Mutating an antibody Fv against isopentenyl-diphosphate delta-isomerase

The target is a bacterial isopentenyl-diphosphate delta-isomerase: MEKVVLVNSQDEVLGQMEKMQAHENGLLHRAFSVFLFNKQGEMLLQKRAGEKYHSPNQWTNACCSHPRLGESYPDAAKRRIKEELGIDCDLTEKFHFIYKADVGDGLWEHELDYVFTGDFDGDFNLNPDEVSEIRYISLADLQKEIAENPDHFTEWFKIILDEYLSQLK

The starting Fv, numbered sequentially along each chain: VH: QVQLQQSGAELVKPGASVKLSCKASGYIFTIYFIYWVKQRPGQGLEWIGEIYPKHGNTNFNEKFKSKATLTVDKSSSTAYMQLSSLTSEDSAVYYCTRYSQKWYWGQGTLVTVSA VL: DIQMTQSPASLSVSVGETVTITCRASENVYNYVAWYQQKQGKSPQLLVYAADNLEDGVPSRFSGSGSGTQYSLKINSLQSEDFGSYYCQHNGGFLPTFGGGTKLEIK

All structures and mutational effects described here are computed predictions, not measurements.

The first variant pairs VH I31W with VH S100H. The isoleucine lies against target helix residues K158 and I159, and the serine hydrogen bonds to target E163. The modelled interaction gets much weaker, and the Fv cannot be placed reliably. There may be too little room beside the helix for one or both rings. The starting design remains the incumbent.

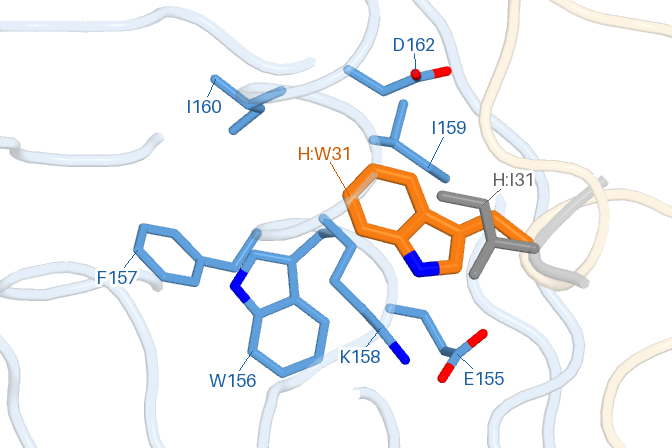
VH I31W laid onto the earlier pose near target K158 and I159, with the old side chain gray, the new one orange and target residues blue. Dashes in these pictures mark polar contacts in a single prediction; the text counts only contacts that most of the models share.

VL D52N removes a charge from a CDR-L2 residue that has no consistent target contact. Predicted affinity is essentially unchanged, so the incumbent stays. The asparagine finds no steady partner either, and new contacts elsewhere, with target G104, N8 and S9, bring no net benefit.

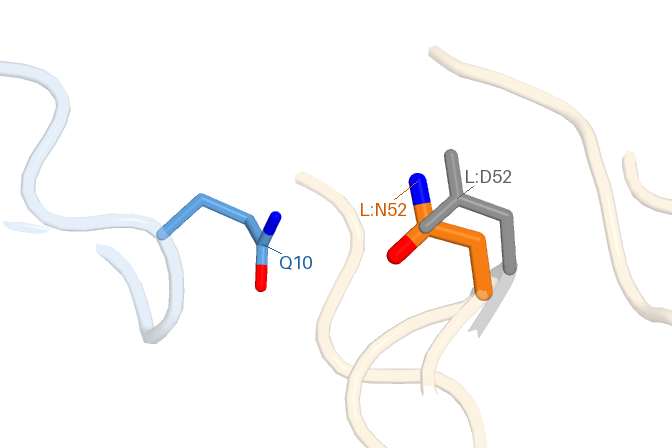
VL D52N near target Q10, with the old binder laid onto the new pose.

VH Y32S and VL Y32N shorten two tyrosines. The VH ring rests on target I159 and hydrogen bonds to D162; the VL ring rests on target L28 and bonds to the backbone of V7. The result is a large predicted loss, with no trustworthy binding mode. Small polar groups probably cannot span these gaps, though either mutation could be responsible.

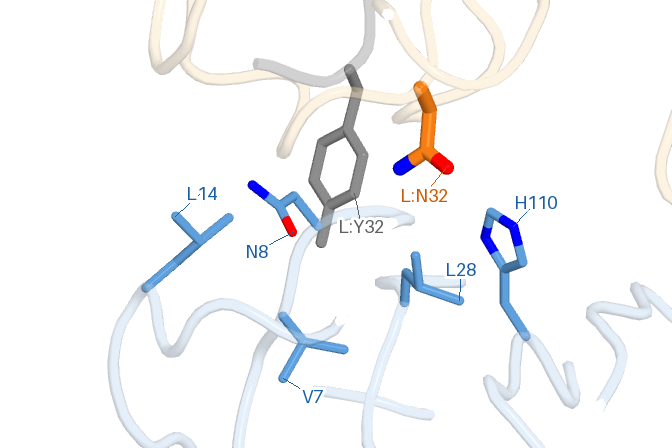
VL Y32N among target V7, N8 and L28.

Next come VH Y27N, VH H55R, VH Y99L and VL N31H together. The histidine sits against target D102, while the other three only graze target D162, I98 and N8, respectively. Predicted affinity decreases. The placement of the Fv becomes uncertain, so the contacts cannot tell us why.

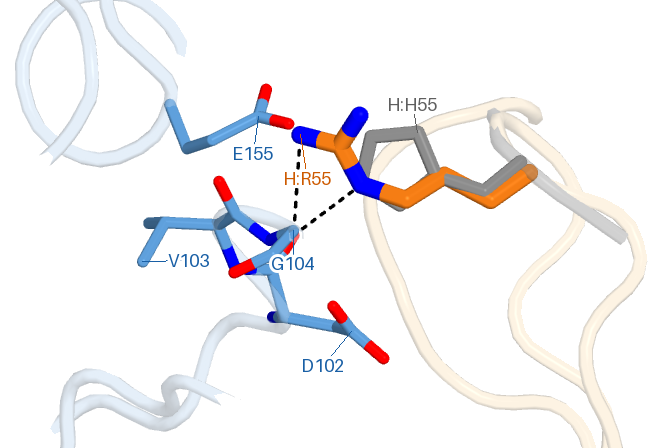
VH H55R beside target D102, V103 and G104.

VH N59R lengthens a residue that just reaches target W108, and VL Y49W enlarges a framework residue with no regular contact. The modelled interaction holds level, and neither mutation is kept. The arginine now lies against target W108 and VL D52 hydrogen bonds to target Q10, but these additions seem to count for little.

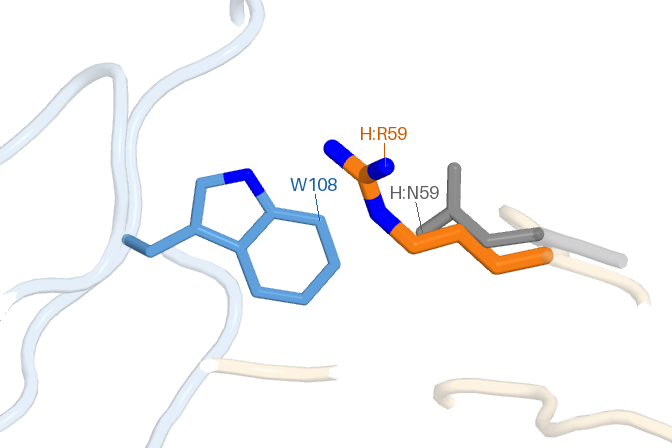
VH N59R next to target W108.

Another variant combines VH I28K, VH Y32R, VH H55R and VL G92S. On the target, the isoleucine contacts D162, the tyrosine I159 and D162, and the histidine D102, while the glycine skims G26 and H110. Predicted affinity decreases sharply, leaving no dependable pose. Positive charges near these aspartates look attractive on paper, but they may not make up for the packing of the old side chains.

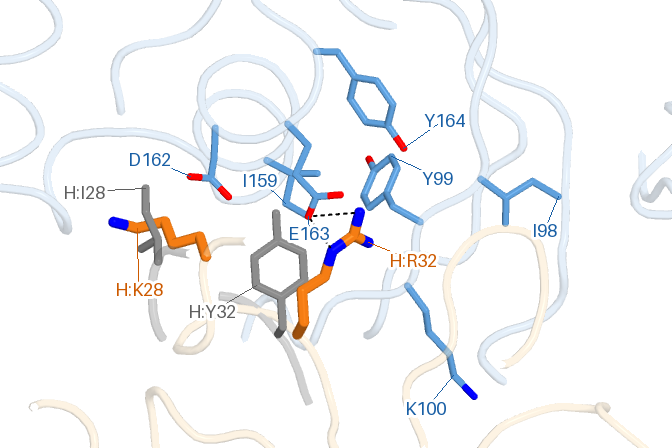
VH Y32R and VH I28K near target I159, D162 and E163.

VH I31V trims the side chain on target K158 and I159, and VL Y32E replaces the tyrosine that meets target L28 and the V7 backbone. This gives a predicted gain, and the variant becomes the incumbent. The valine keeps both helix contacts, while the glutamate only brushes target S9 and L28. VH I28 adds contact with target K158 and a backbone hydrogen bond to D162, so the benefit may come from CDR-H1 settling more closely on the helix. Neither mutation can be credited alone.

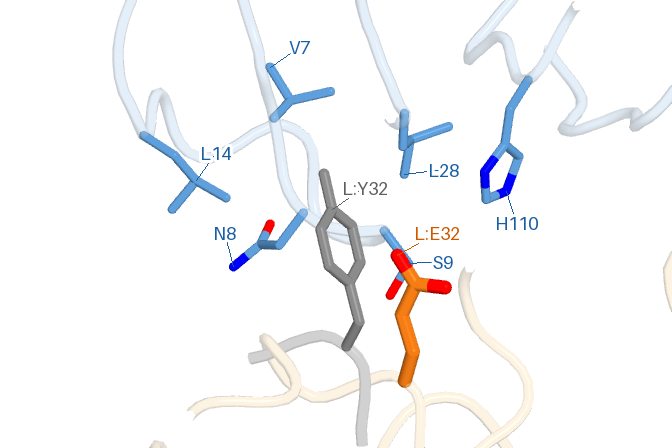
VL Y32E with target V7, S9 and L28.

VL N53K alters a CDR-L2 residue in glancing contact with target Q10. The modelled interaction gets stronger, and the lysine is carried forward. Its own contact with Q10 is still marginal. Elsewhere, VH E50 gains a salt bridge to target K100, while a few contacts lapse, including the backbone bond from VL G93 to K100. The added charge may suit a generally acidic target, but the local contacts do not explain the result.

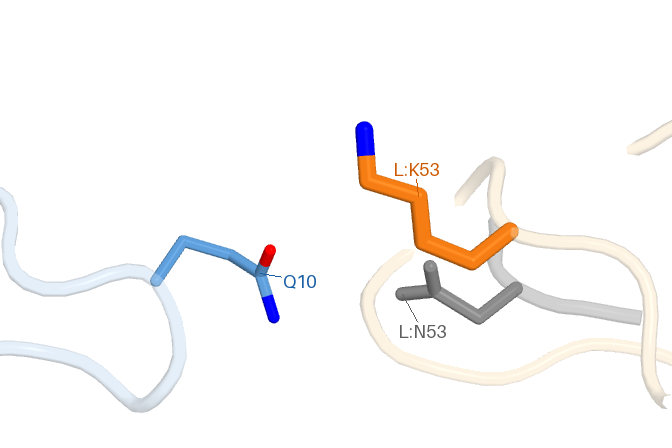
VL N53K beside target Q10.

VH T30D, VH Y52H, VH R98Y and VL G92R are then tried together. The tyrosine covers target A101, D102 and E155 and hydrogen bonds to E155, which the threonine barely reaches. The arginine forms a salt bridge with target E163, and the glycine has no stable partner. A large predicted loss follows, without a reliable pose. Giving up the salt bridge, shrinking the tyrosine and putting an acid near target E155 are all plausible causes.

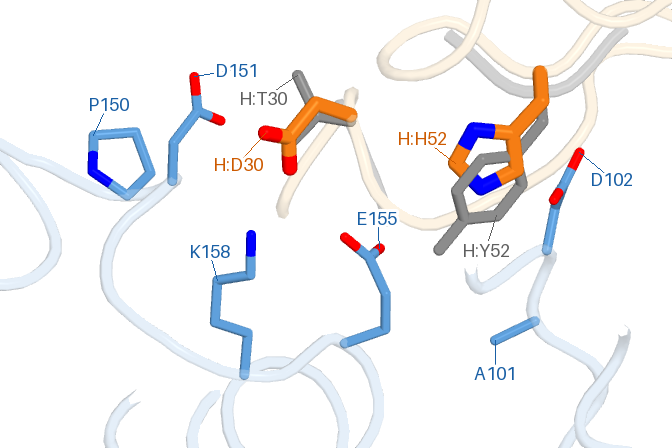
VH Y52H and VH T30D near target A101, D102 and E155.

The next variant carries VH Y32H, VL D52N, VL G93N and VL F94R. In the incumbent, the tyrosine rests on target I159 and bonds to D162 and E163, and the aspartate has no steady contact. The glycine grazes target K100, while the phenylalanine touches target W108 and bonds to K100 through its backbone. Predicted affinity increases, and all four mutations enter the incumbent.

VL N93 now fits against target G26 and L27 and hydrogen bonds to H110, reaching a surface the glycine left unused. VH H32 retains target I159 and E163, whereas VL R94 only skims target K100. VH Q101 picks up target F97 and the I98 backbone, and the VH E50 salt bridge disappears. VL N93 is a plausible contributor, though not isolated; VL D52N, neutral on its own earlier, still has no partner.

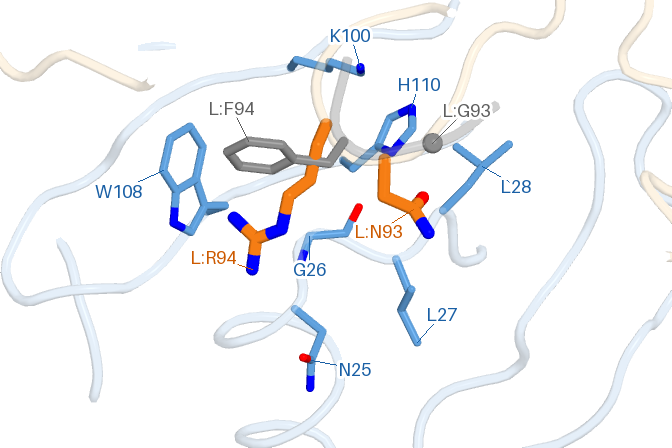
VL G93N and VL F94R with target G26, L27, K100, W108 and H110.

VH Y27F and VL R94Y change two residues at the fringe, lightly touching target D162 and K100, respectively. The modelled interaction gets weaker. The phenylalanine keeps its faint contact, the new tyrosine holds none, and VH Q101 comes off target F97. Losing the positive charge may matter, but such thin contacts explain little.

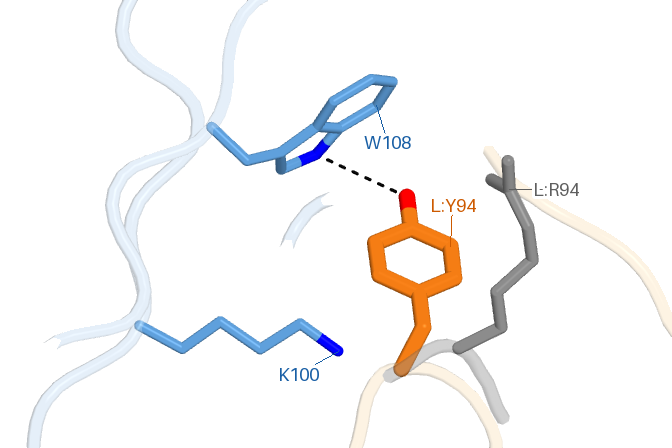
VL R94Y near target K100 and W108.

VH H32N and VL N93H replace the histidine on target I159 and E163 and the asparagine on target G26, L27 and H110. The outcome is a predicted loss. VH N32 scarcely reaches its partners, VL H93 makes only a backbone bond to target K100, and VL E32 loses contacts it had acquired with target N8 and the S9 backbone. Both sites seem to depend on side-chain shape as well as polarity.

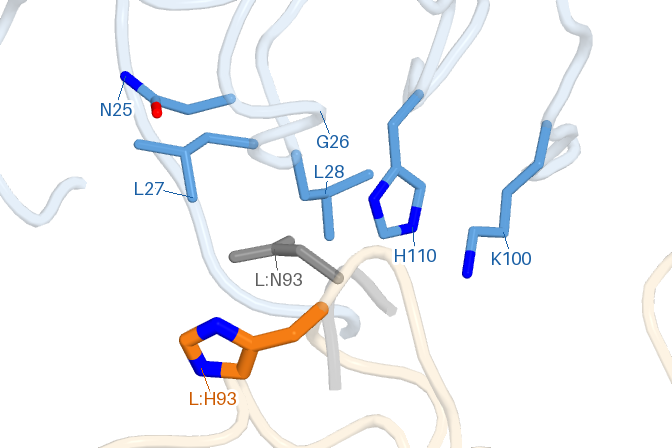
VL N93H among target G26, L27, K100 and H110.

VH I28M, VH H32Y and VH H55N are combined with VL E32F. On the target, the isoleucine contacts K158 and D162, the first histidine I159 and E163, and the second D102. The glutamate by now lies against target N8 and S9, hydrogen bonding to both the backbone and side chain of S9. Predicted affinity decreases steeply. The VH replacements all keep their partners, while the phenylalanine trades the glutamate's hydrogen bonds for packing against target S9, L28, I98 and H110, and VL A50 leaves target Q10. That makes VL E32F the main suspect, despite its broader contact.

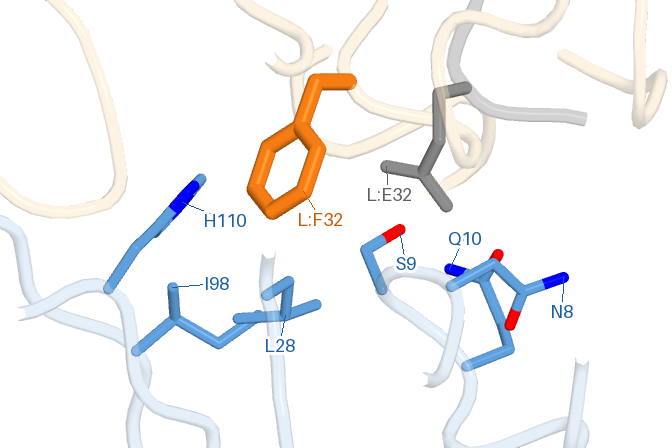
VL E32F with target S9, L28, I98 and H110.

VH T30K, VH Y52R and VH N57K arrive with VL E32Q. The threonine brushes target E155, the tyrosine spans A101, D102 and E155, the asparagine bonds to D102, and the glutamate holds N8 and S9. The modelled interaction gets far weaker, and no convincing pose emerges. Clustering positive charges around VH K54 may be costly, as may losing the tyrosine ring.

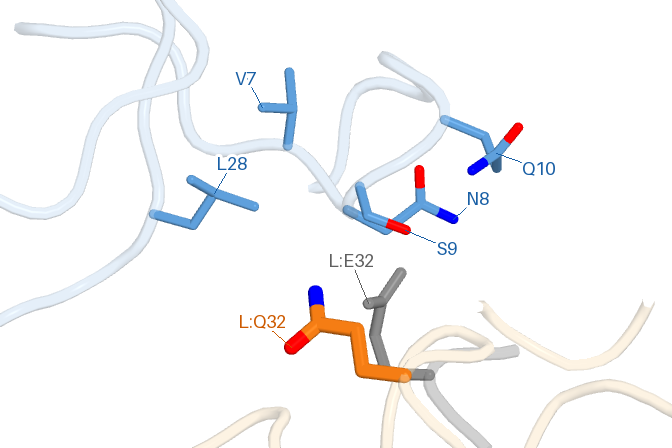
VL E32Q laid onto the earlier pose beside target N8, S9 and Q10.

VH N57R replaces the asparagine bonded to target D102, and VL Y30V replaces a tyrosine that leans on target L14 and bonds through its backbone to N8. Together they produce a predicted loss. The arginine forms a salt bridge with D102, and the valine keeps L14 but lacks the N8 bond. An exposed salt bridge often yields little, and here it may not offset the smaller VL side chain.

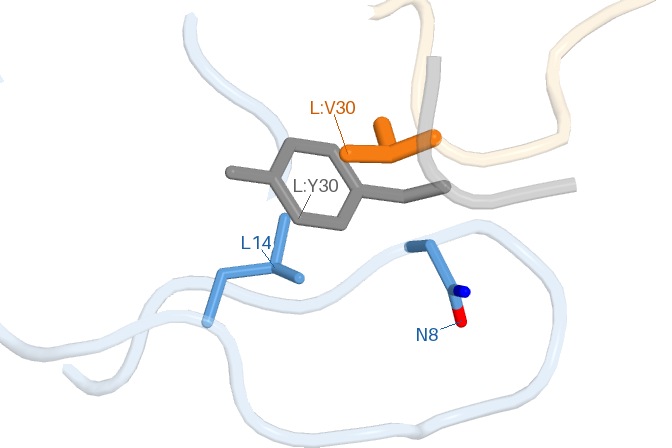
VL Y30V beside target N8 and L14.

VL Y30L and VL N93L put leucine in place of that same tyrosine on target N8 and L14, and of the asparagine on target G26, L27 and H110. Predicted affinity decreases. VL L30 preserves both contacts, but VL L93 leaves its site and merely grazes target K100, while VH Q101 loses target F97. Leucine is close to asparagine in size but its side chain cannot hydrogen bond, which is a likely reason.

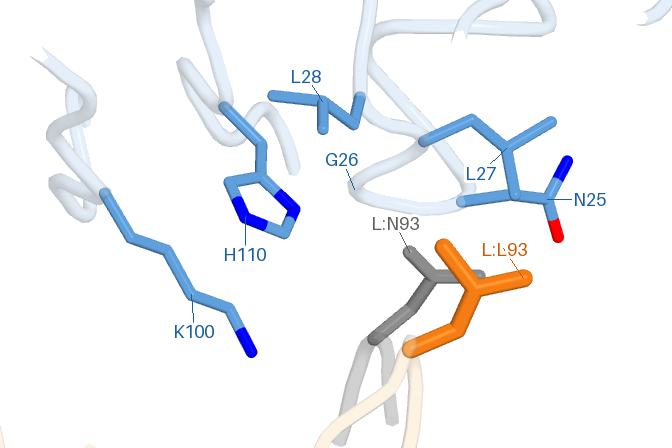
VL N93L near target G26, L27, K100 and H110.

The best design is therefore the incumbent carrying VH I31V and Y32H with VL Y32E, D52N, N53K, G93N and F94R. It has a confidently modelled interface and shows a large predicted gain over the start.

Its sequence is: VH: QVQLQQSGAELVKPGASVKLSCKASGYIFTVHFIYWVKQRPGQGLEWIGEIYPKHGNTNFNEKFKSKATLTVDKSSSTAYMQLSSLTSEDSAVYYCTRYSQKWYWGQGTLVTVSA VL: DIQMTQSPASLSVSVGETVTITCRASENVYNEVAWYQQKQGKSPQLLVYAANKLEDGVPSRFSGSGSGTQYSLKINSLQSEDFGSYYCQHNGNRLPTFGGGTKLEIK

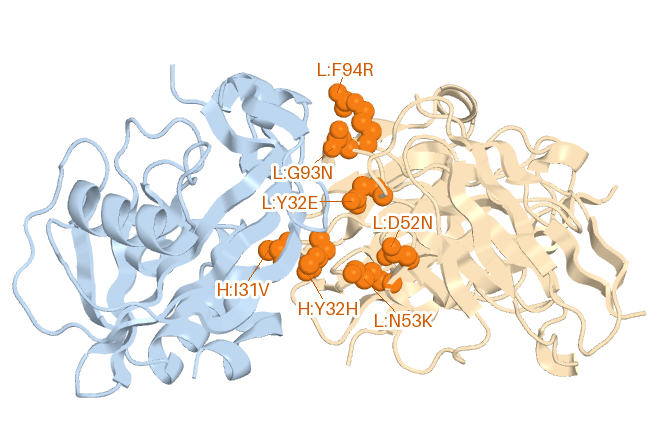
The whole final complex, with the target pale blue, the binder pale orange and the mutated side chains as orange spheres.

Along the target helix from E155 to E163, the predictions favor modest hydrophobic side chains at VH 28 and 31 and a hydrogen-bonding ring at VH 32, with VH R98 and S100 holding target E163. They favor keeping the aromatics VH F33 and Y52 over the target strand at K100 to D102, with polar VH H55 and N57 beside target D102 and VH Q101 reaching target F97 and I98. In VL, they favor tyrosine at 30 on target L14, glutamate at 32 bonded to target S9, lysine at 53 near target Q10, and asparagine at 93 bonded to target H110.

Only VL N53K shows a predicted gain in isolation, so the other preferences are inferred from combinations. With that caution, the predictions argue against bulky rings at VH 31 and 100, short side chains at VH 32, replacing VH Y52, hydrophobic substitutes for VL E32 and N93, and loading the VH loops with positive charge simply because target acids lie nearby.